Researcher: The target is a STAS domain-containing protein from Betaproteobacteria: MINFNKSQWNLSGDLTIEKIPTIIELIKKQKTDKKTIIDFSKVTSIDTSTLSLIFELQREAKKNQSHFTFKNLPKNLNSLAKLYGVEDLISSLH

The starting nanobody, numbered sequentially along its chain, is: EVQLVESGGGLVQAGGSLRLSCVASGIDSFSDFVAWYRQPPGNERDWVATILYGKTFYADSVKGRFTVSRDNAKNTLYLQMNSLEPEDTATYYCWDLSVSIWGQGTLVTVSS

This is the structural model for those sequences.
């Protein structure tokens, strides 16, 4: 689930293969500022599709000359990135 | 213009097989996150199968019966469906993260 609060977007619950299409569809309908915070503090479950969502958002922001700041990333994200050979892409998120 | 076109659906008896295809146009290649979803009549769209960074994942209800694959040279995704059951009756959609659009889908009807 995602809640849009101006320039802070709050993700919650599952960000897994089943949910990603709904989440990105909602994000792409949303009007964005130049800088937006995406907060993961209420996320309860992730899988590798969560990484793909993050990378797609970064690609879209670069295309639109905007910026997403990813806060409170789930602690096991690096382990998932290593498992799928994309660990270097995670290190660039800060 | 980017389009995803699903095909290969039809009427099949239980126990039968179908192979679905999804062709993309307007993009050079599918992304690393491609999937099949299905929408049973009167129900919400359900996840079926995914290719994510070269690895395949399946919903429990289709494991061992369905196989997802891609042919990057043809810009095509496939879903091989074996041992079909009436519960597999749905409109099937392919999906790619980078385009994030839905096509019209292809209807699969499995009769008992």
């Amino acid at each position: 689930m995602i809640n849009f609060n101006k320039s802070q977007w709050n993700l919650s619950g599952d960000l897994t293969i089943e949910k990603i299409p709904t989440i990105i569809e909602l994000i792409k309908k949303q009007k964005t500022d130049k800088k937006t915070i995406i907060d993961f503090s209420k996320v309860t479950s992730i899988d590798t599709s969560t990484l793909s969502l993050i990378f797609e958002l970064q690609r879209e922001a670069k295309k639109n000359q905007s910026h997403f700041t990813f806060k409170n990333l789930p602690k096991n994200l690096n382990s998932l990135a290593k498992l799928y050979g994309v660990e270097d892409l995670i290190s660039s998120l800060h | 213009e980017v389009q995803l076109v699903e095909s290969g659906g039809g009427l099949v008896q239980a126990g039968g097989s179908l192979r679905l295809s999804c062709v993309a146009s307007g993009i050079d290649s599918f992304s690393d996150f491609v999937a099949w979803y299905r929408q049973p009549p009167g129900n919400e769209r359900d996840w079926v199968a995914t290719i994510l960074y070269g690895k395949t994942f399946y919903a429990d209800s289709v494991k061992g019966r369905f196989t997802v694959s891609r042919d990057n040279a043809k810009n095509t995704l496939y879903l091989q469906m074996n041992s079909l059951e009436p519960e597999d009756t749905a409109t099937y959609y392919c999906w790619d993260l980078s385009v994030s659009i839905w096509g019209q889908g292809t209807l699969v009807t499995v009769s008992s």

Modeller: All structures and binding effects here are computed and would need confirming by experiment.

Researcher: Label the nanobody's p.Lys55Arg/p.Leu97Pro design as a gain, a loss or neutral for binding.

Modeller: A predicted loss. In the parent, here the starting nanobody, Lys55 in CDR2 rests on the target's Tyr84, and Leu97 in CDR3 on its Ile24, Ser52 and Glu56. Proline shortens that reach and stiffens the loop, but the new complex is too uncertain to blame either swap.

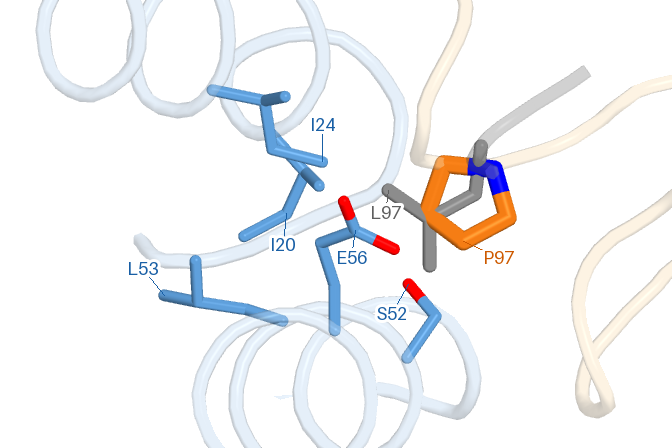
The p.Leu97Pro swap near target Ile24, Ser52 and Glu56, with the old side chain gray, the new one orange and target residues blue. Dashes in these pictures mark polar contacts in a single prediction; the text counts only contacts that most of the models share.

Researcher: Would p.Phe33Tyr/p.Leu97Ser tighten or loosen the grip?

Modeller: Loosen it, the predictions say. Phe33 in CDR1 lies against the target's Ile20, Ser49 and Ser52. Adding a hydroxyl there while removing Leu97's bulk may weaken hydrophobic contact, though no reliable arrangement emerges.

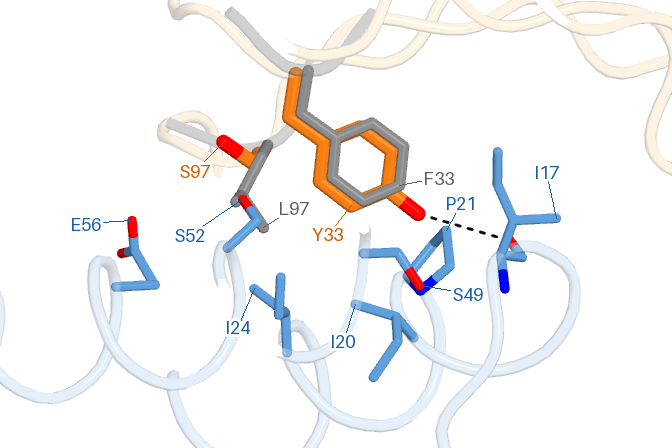
The p.Phe33Tyr/p.Leu97Ser swaps near target Ile20, Ile24 and Ser52.

Researcher: Does p.Thr56Pro/p.Phe57His/p.Leu97Pro bind more tightly than the parent?

Modeller: No, predicted binding is weaker. In CDR2, Thr56 has no steady contact, while Phe57 meets the target's Ile17 and Tyr84. Histidine is more polar and two prolines constrain the backbone, but their placement is unresolved.

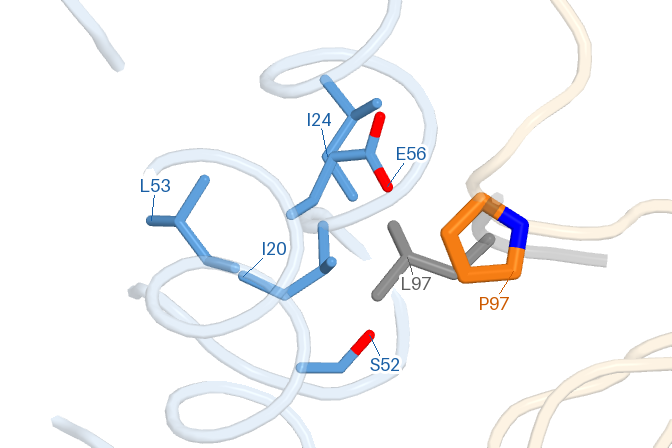
The p.Leu97Pro swap near target Ile24, Ser52 and Glu56.

Researcher: Is p.Tyr53Gln/p.Leu97Tyr/p.Ser98Arg going to bind worse?

Modeller: Yes, worse in the model. Tyr53 in CDR2 touches the target's Thr48 and Val86 and hydrogen-bonds to its Ser52. The binder's Ser98 makes a backbone hydrogen bond to target Lys28, which arginine might repel. The new contacts can't be trusted.

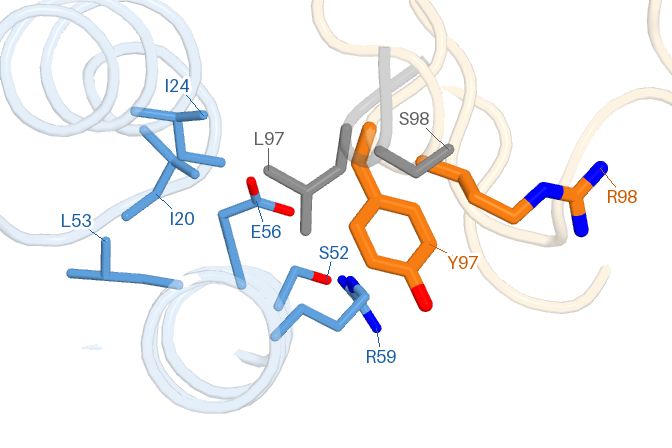
The p.Leu97Tyr/p.Ser98Arg swaps near target Ile24, Glu56 and Arg59.

Researcher: Say whether p.Asp28Glu/p.Phe57Tyr/p.Ser100Ala hurts or helps.

Modeller: It is predicted to hurt. Asp28 in CDR1 has no lasting contact, and Ser100 in CDR3 sits against the target's Ile24 and Lys28. The swaps are all conservative, yet the complex becomes uncertain, and the contacts don't explain why.

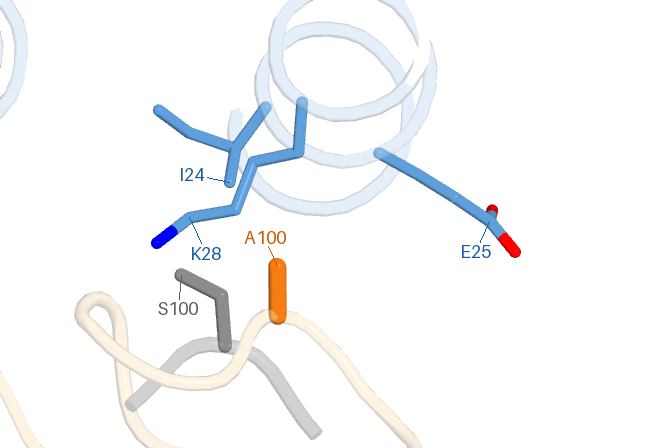
The p.Ser100Ala swap near target Ile24, Glu25 and Lys28.

Researcher: Tell me if p.Leu97Tyr/p.Ser98Glu compromises binding.

Modeller: Yes, computed binding is compromised. The swaps put a large ring and an acid where the parent meets the target's Ile24, Glu56 and Lys28. With Tyr97 present, neither charge at position 98 gives a dependable fit.

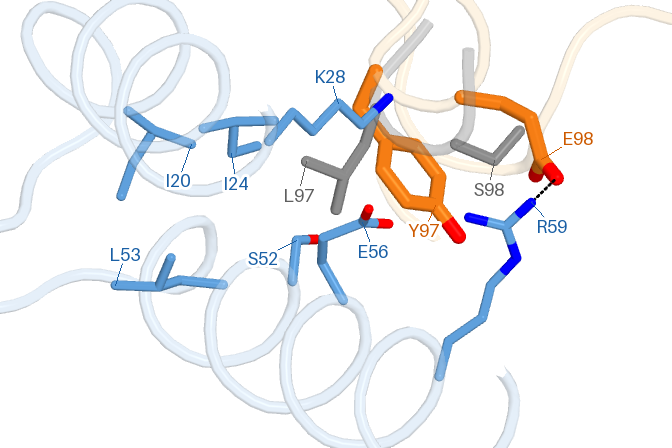
The p.Leu97Tyr/p.Ser98Glu swaps near target Ile24, Lys28 and Glu56.

Researcher: Is p.Leu52Phe/p.Leu97Ile/p.Ser98Tyr a gain, a loss or neutral?

Modeller: A predicted loss. The binder's Leu52, in CDR2, nestles against target Thr48 and Ser49. Two new rings and a branch nearer the backbone could crowd the interface, but the docking is too doubtful to tell.

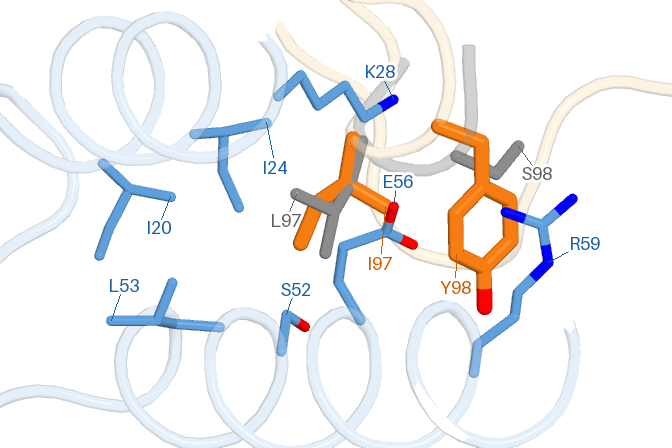
The p.Leu97Ile/p.Ser98Tyr swaps near target Ile24, Lys28 and Glu56.

Researcher: Would p.Tyr53Val/p.Trp95Ile/p.Val99Glu tighten or loosen the hold?

Modeller: Loosen it, by prediction. In CDR3, Trp95 covers the target's Pro21 and Ile24, while Val99 only grazes its Lys28. Losing two aromatic rings and Tyr53's hydroxyl plausibly costs contact, and no convincing complex results.

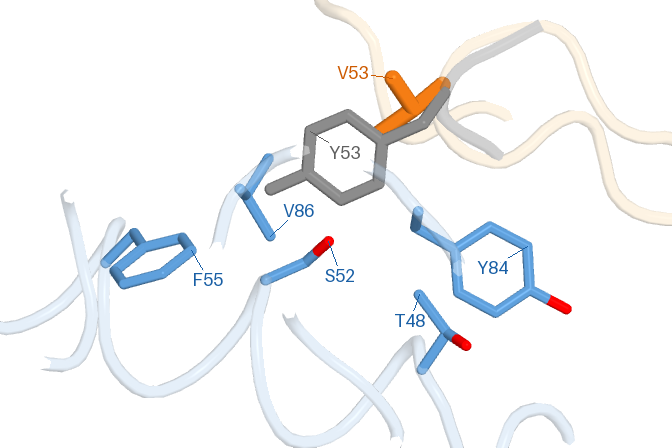
The p.Tyr53Val swap, laid onto the parent's pose, near target Thr48, Ser52 and Val86.

Researcher: Does p.Leu52Tyr/p.Lys55Leu bind more tightly?

Modeller: No, modelled binding is weaker. This adds bulk beside the target's Thr48 and Ser49 and removes a charge beside its Tyr84. Where the new side chains settle is unclear.

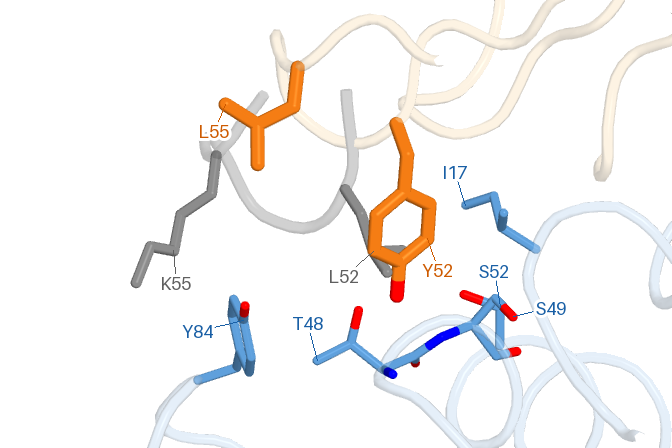
The p.Leu52Tyr/p.Lys55Leu swaps near target Thr48, Ser49 and Tyr84.

Researcher: Will p.Phe33Pro/p.Trp95Ile bind worse?

Modeller: Yes, worse is the prediction. Both rings covering the target's Ile20, Pro21 and Ile24 disappear, and proline also removes a backbone hydrogen-bond donor. Either could matter, as the binder finds no clear position.

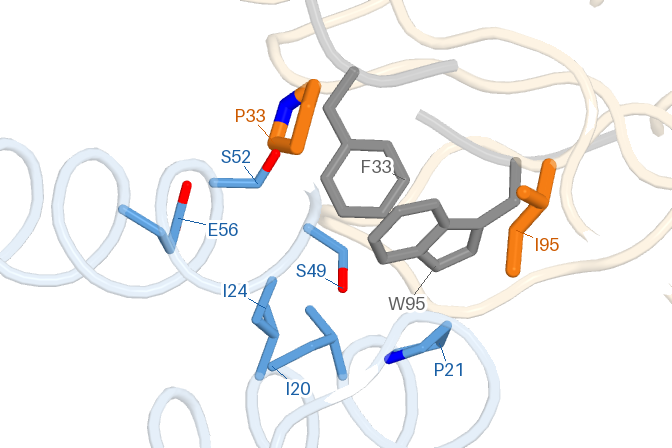
The p.Phe33Pro/p.Trp95Ile swaps near target Ile20, Pro21 and Ile24.

Researcher: Does p.Phe33Gln/p.Tyr53Asn/p.Lys55Phe hurt or help?

Modeller: It is expected to hurt. Polar amides replace the rings touching the target's Ile20 and Val86, and a ring replaces the charge by its Tyr84. The geometry is too unsure to separate their effects.

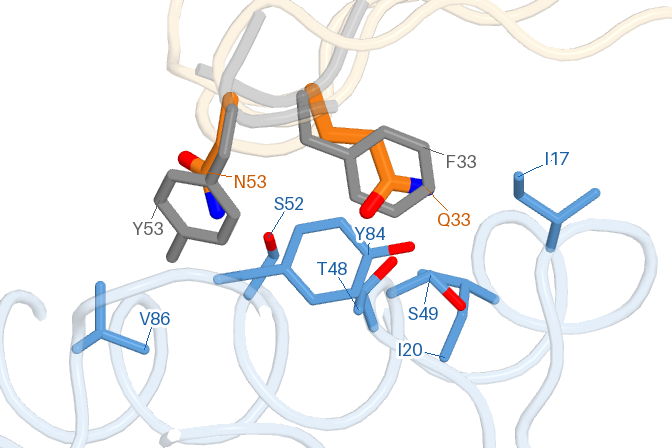
The p.Phe33Gln/p.Tyr53Asn swaps near target Ile20, Ser52 and Val86.

Researcher: Tell me if p.Phe33Ser/p.Leu97Pro/p.Ser100Ala compromises binding.

Modeller: It doesn't; it greatly strengthens predicted binding, and this design becomes the parent. The binder shifts on the target. Ser33 gives up the old ring's contacts with target Ile20 and Ser49 but hydrogen-bonds to Ser52. Pro97 keeps target Ser52 and Glu56 while leaving Ile24, and Ala100 trades target Lys28 for Glu25.

Elsewhere, binder Ser31 gains a hydrogen bond to target Glu56, and binder Leu52 reaches target Phe55. In the framework, Tyr37 moves off the target's Pro21 to lean on Ile17, and Trp47 leaves the target's Ile17 and Glu18. Pro97 and Ala100 both appeared in weaker designs, so the small Ser33 may let the surfaces reseat, though no design isolates it.

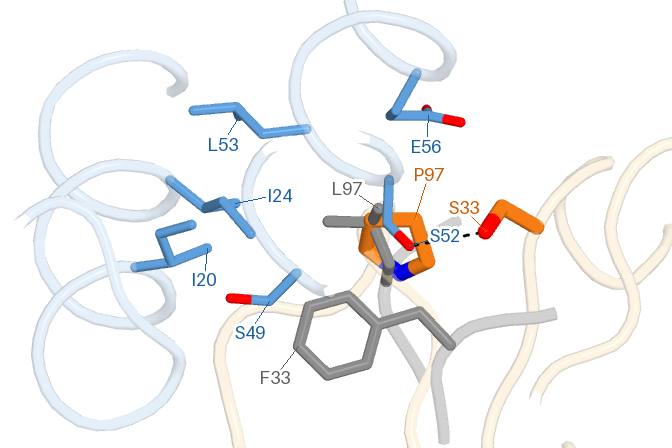
The p.Phe33Ser/p.Leu97Pro swaps near target Ser49, Ser52 and Glu56.

Researcher: Label p.Tyr53Leu/p.Lys55Arg as a gain, a loss or neutral.

Modeller: A large predicted gain, so both swaps join the parent. After the shift, Tyr53 lies on the target's Phe55 and Leu89, and leucine keeps those hydrophobic contacts. Lys55 only brushed target Gly85 and Val86. Arg55 hydrogen-bonds to the Gly85 backbone, lies along Val86 and Leu89, and forms a salt bridge with the target's Asp88. Binder Trp47 also gains a hydrogen bond to target Thr48.

Arginine's long stem and broad charged tip seem suited to this partly greasy, partly acidic site, though the swaps share the credit. The same arginine featured in a weaker design before the shift, so context probably matters.

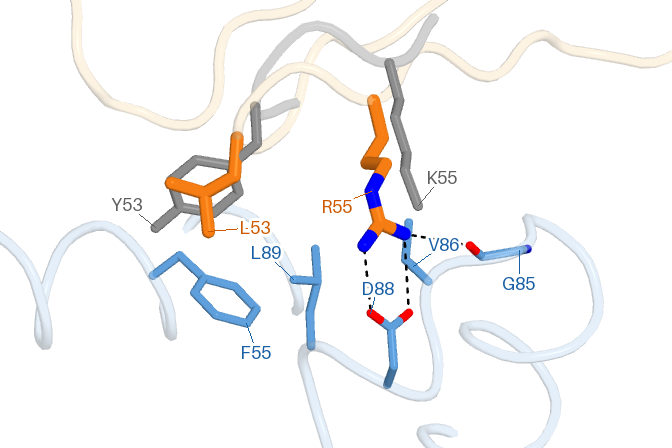
The p.Tyr53Leu/p.Lys55Arg swaps near target Phe55, Gly85, Asp88 and Leu89.

Researcher: Would p.Ser33Tyr/p.Ser98Pro tighten or loosen the grip?

Modeller: Loosen it greatly, in the model. Pro98 keeps the backbone bond to target Lys28. Tyr33 still touches target Ser52 but hydrogen-bonds to the Thr48 backbone instead. The binder's Leu52 and Trp95 add contacts, but its Ser31 and Trp47 lose their hydrogen bonds to target Glu56 and Thr48. The bulky ring may disturb the fit, although proline could contribute.

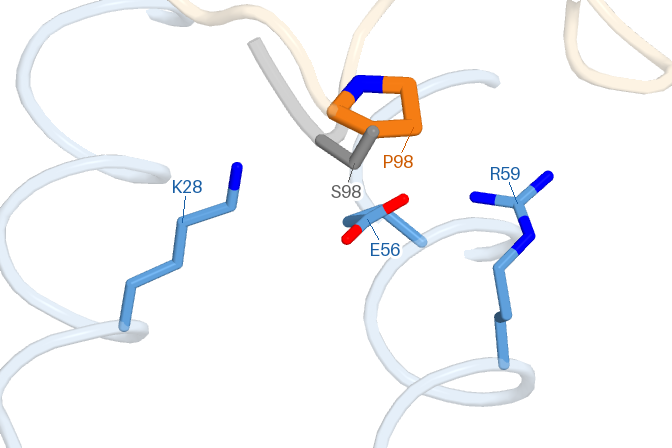
The p.Ser98Pro swap near target Lys28, Glu56 and Arg59.

Researcher: Does p.Ser33Asn/p.Arg55Thr bind more tightly than the parent?

Modeller: No, predicted binding is far weaker. Asn33 keeps the hydrogen bond to target Ser52 and adds contact with Phe55. Thr55, however, merely skims target Tyr84, losing all of arginine's contacts, including the salt bridge. That is the likelier cause.

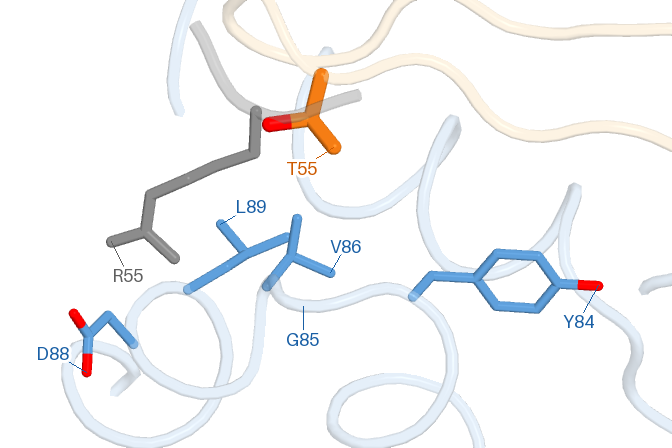
The p.Arg55Thr swap near target Tyr84, Gly85 and Asp88.

Researcher: Is p.Phe57Leu/p.Pro97Ile/p.Ser98Thr going to bind worse?

Modeller: Yes, far worse as modelled. Phe57 spans the target's Thr48, Tyr84 and Val86, whereas leucine reaches only Tyr84. Ile97 adds contact with target Leu53, but Thr98 loses the backbone bond to Lys28, and binder Ser31 loses its bond to Glu56. The smaller side chain at 57 and a disturbed CDR3 may both count.

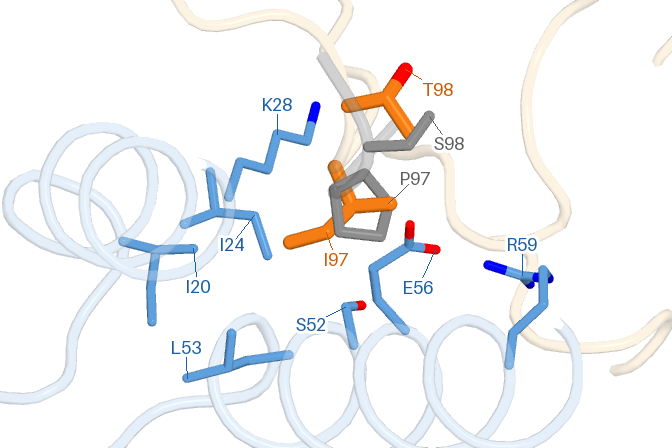
The p.Pro97Ile/p.Ser98Thr swaps near target Lys28, Leu53 and Glu56.

Researcher: Say whether p.Pro97Lys/p.Ser98Glu/p.Ala100Pro hurts or helps.

Modeller: It hurts predicted binding badly. The parent's compact CDR3 residues meet the target's Ser52, Glu56, Lys28 and Glu25. Two long charged side chains and a relocated proline may reshape the loop, but no trustworthy complex shows how.

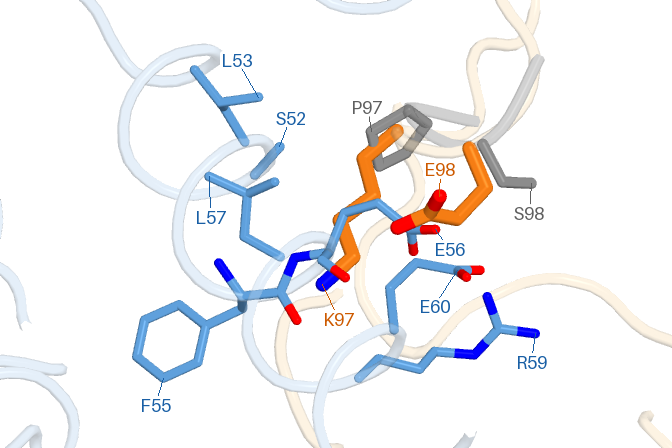
The p.Pro97Lys/p.Ser98Glu swaps, laid onto the parent's pose, near target Ser52, Glu56 and Arg59.

Researcher: Does p.Ser29Gly/p.Tyr58Arg compromise binding?

Modeller: No, predicted binding is intact and about the same, so the parent stays. Before and after, position 29 in CDR1 just grazes the target's Arg59, and position 58 in CDR2 its Tyr84. Such peripheral positions probably contribute little.

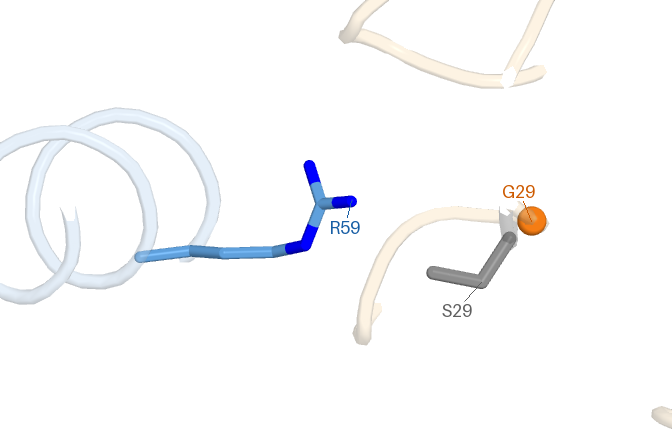
The p.Ser29Gly swap near target Arg59.

Researcher: Which design is best overall?

Modeller: It carries p.Phe33Ser/p.Tyr53Leu/p.Lys55Arg/p.Leu97Pro/p.Ser100Ala, and is predicted to bind far better than the start, with a confidently modelled interface.

Its sequence is: EVQLVESGGGLVQAGGSLRLSCVASGIDSFSDSVAWYRQPPGNERDWVATILLGRTFYADSVKGRFTVSRDNAKNTLYLQMNSLEPEDTATYYCWDPSVAIWGQGTLVTVSS

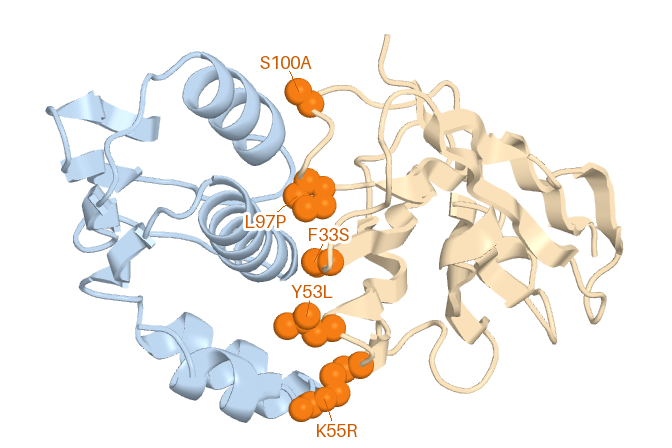
The whole final complex, with the target pale blue, the binder pale orange and side chains that differ from the start as orange spheres.

Researcher: What does this target want from a binder?

Modeller: The predictions favor hydrophobic cover: binder Leu52 and Leu53 on target Phe55 and Leu89, Phe57 and Trp47 around target Thr48 and Tyr84, and Trp95 over target Ile17 and Ile20. They also favor polar anchors: binder Arg55 reaching the target's Asp88 and Gly85 backbone, and small serines at 31 and 33 bonding to target Glu56 and Ser52. In CDR3, they prefer compact Pro97, Ser98 and Ala100, with the backbone bond to target Lys28 preserved.

They argue against a ring at binder position 33, shorter side chains at 55 or 57, and bulky or charged ones at 97 and 98. Since swaps always came in groups, these preferences are inferences about combinations.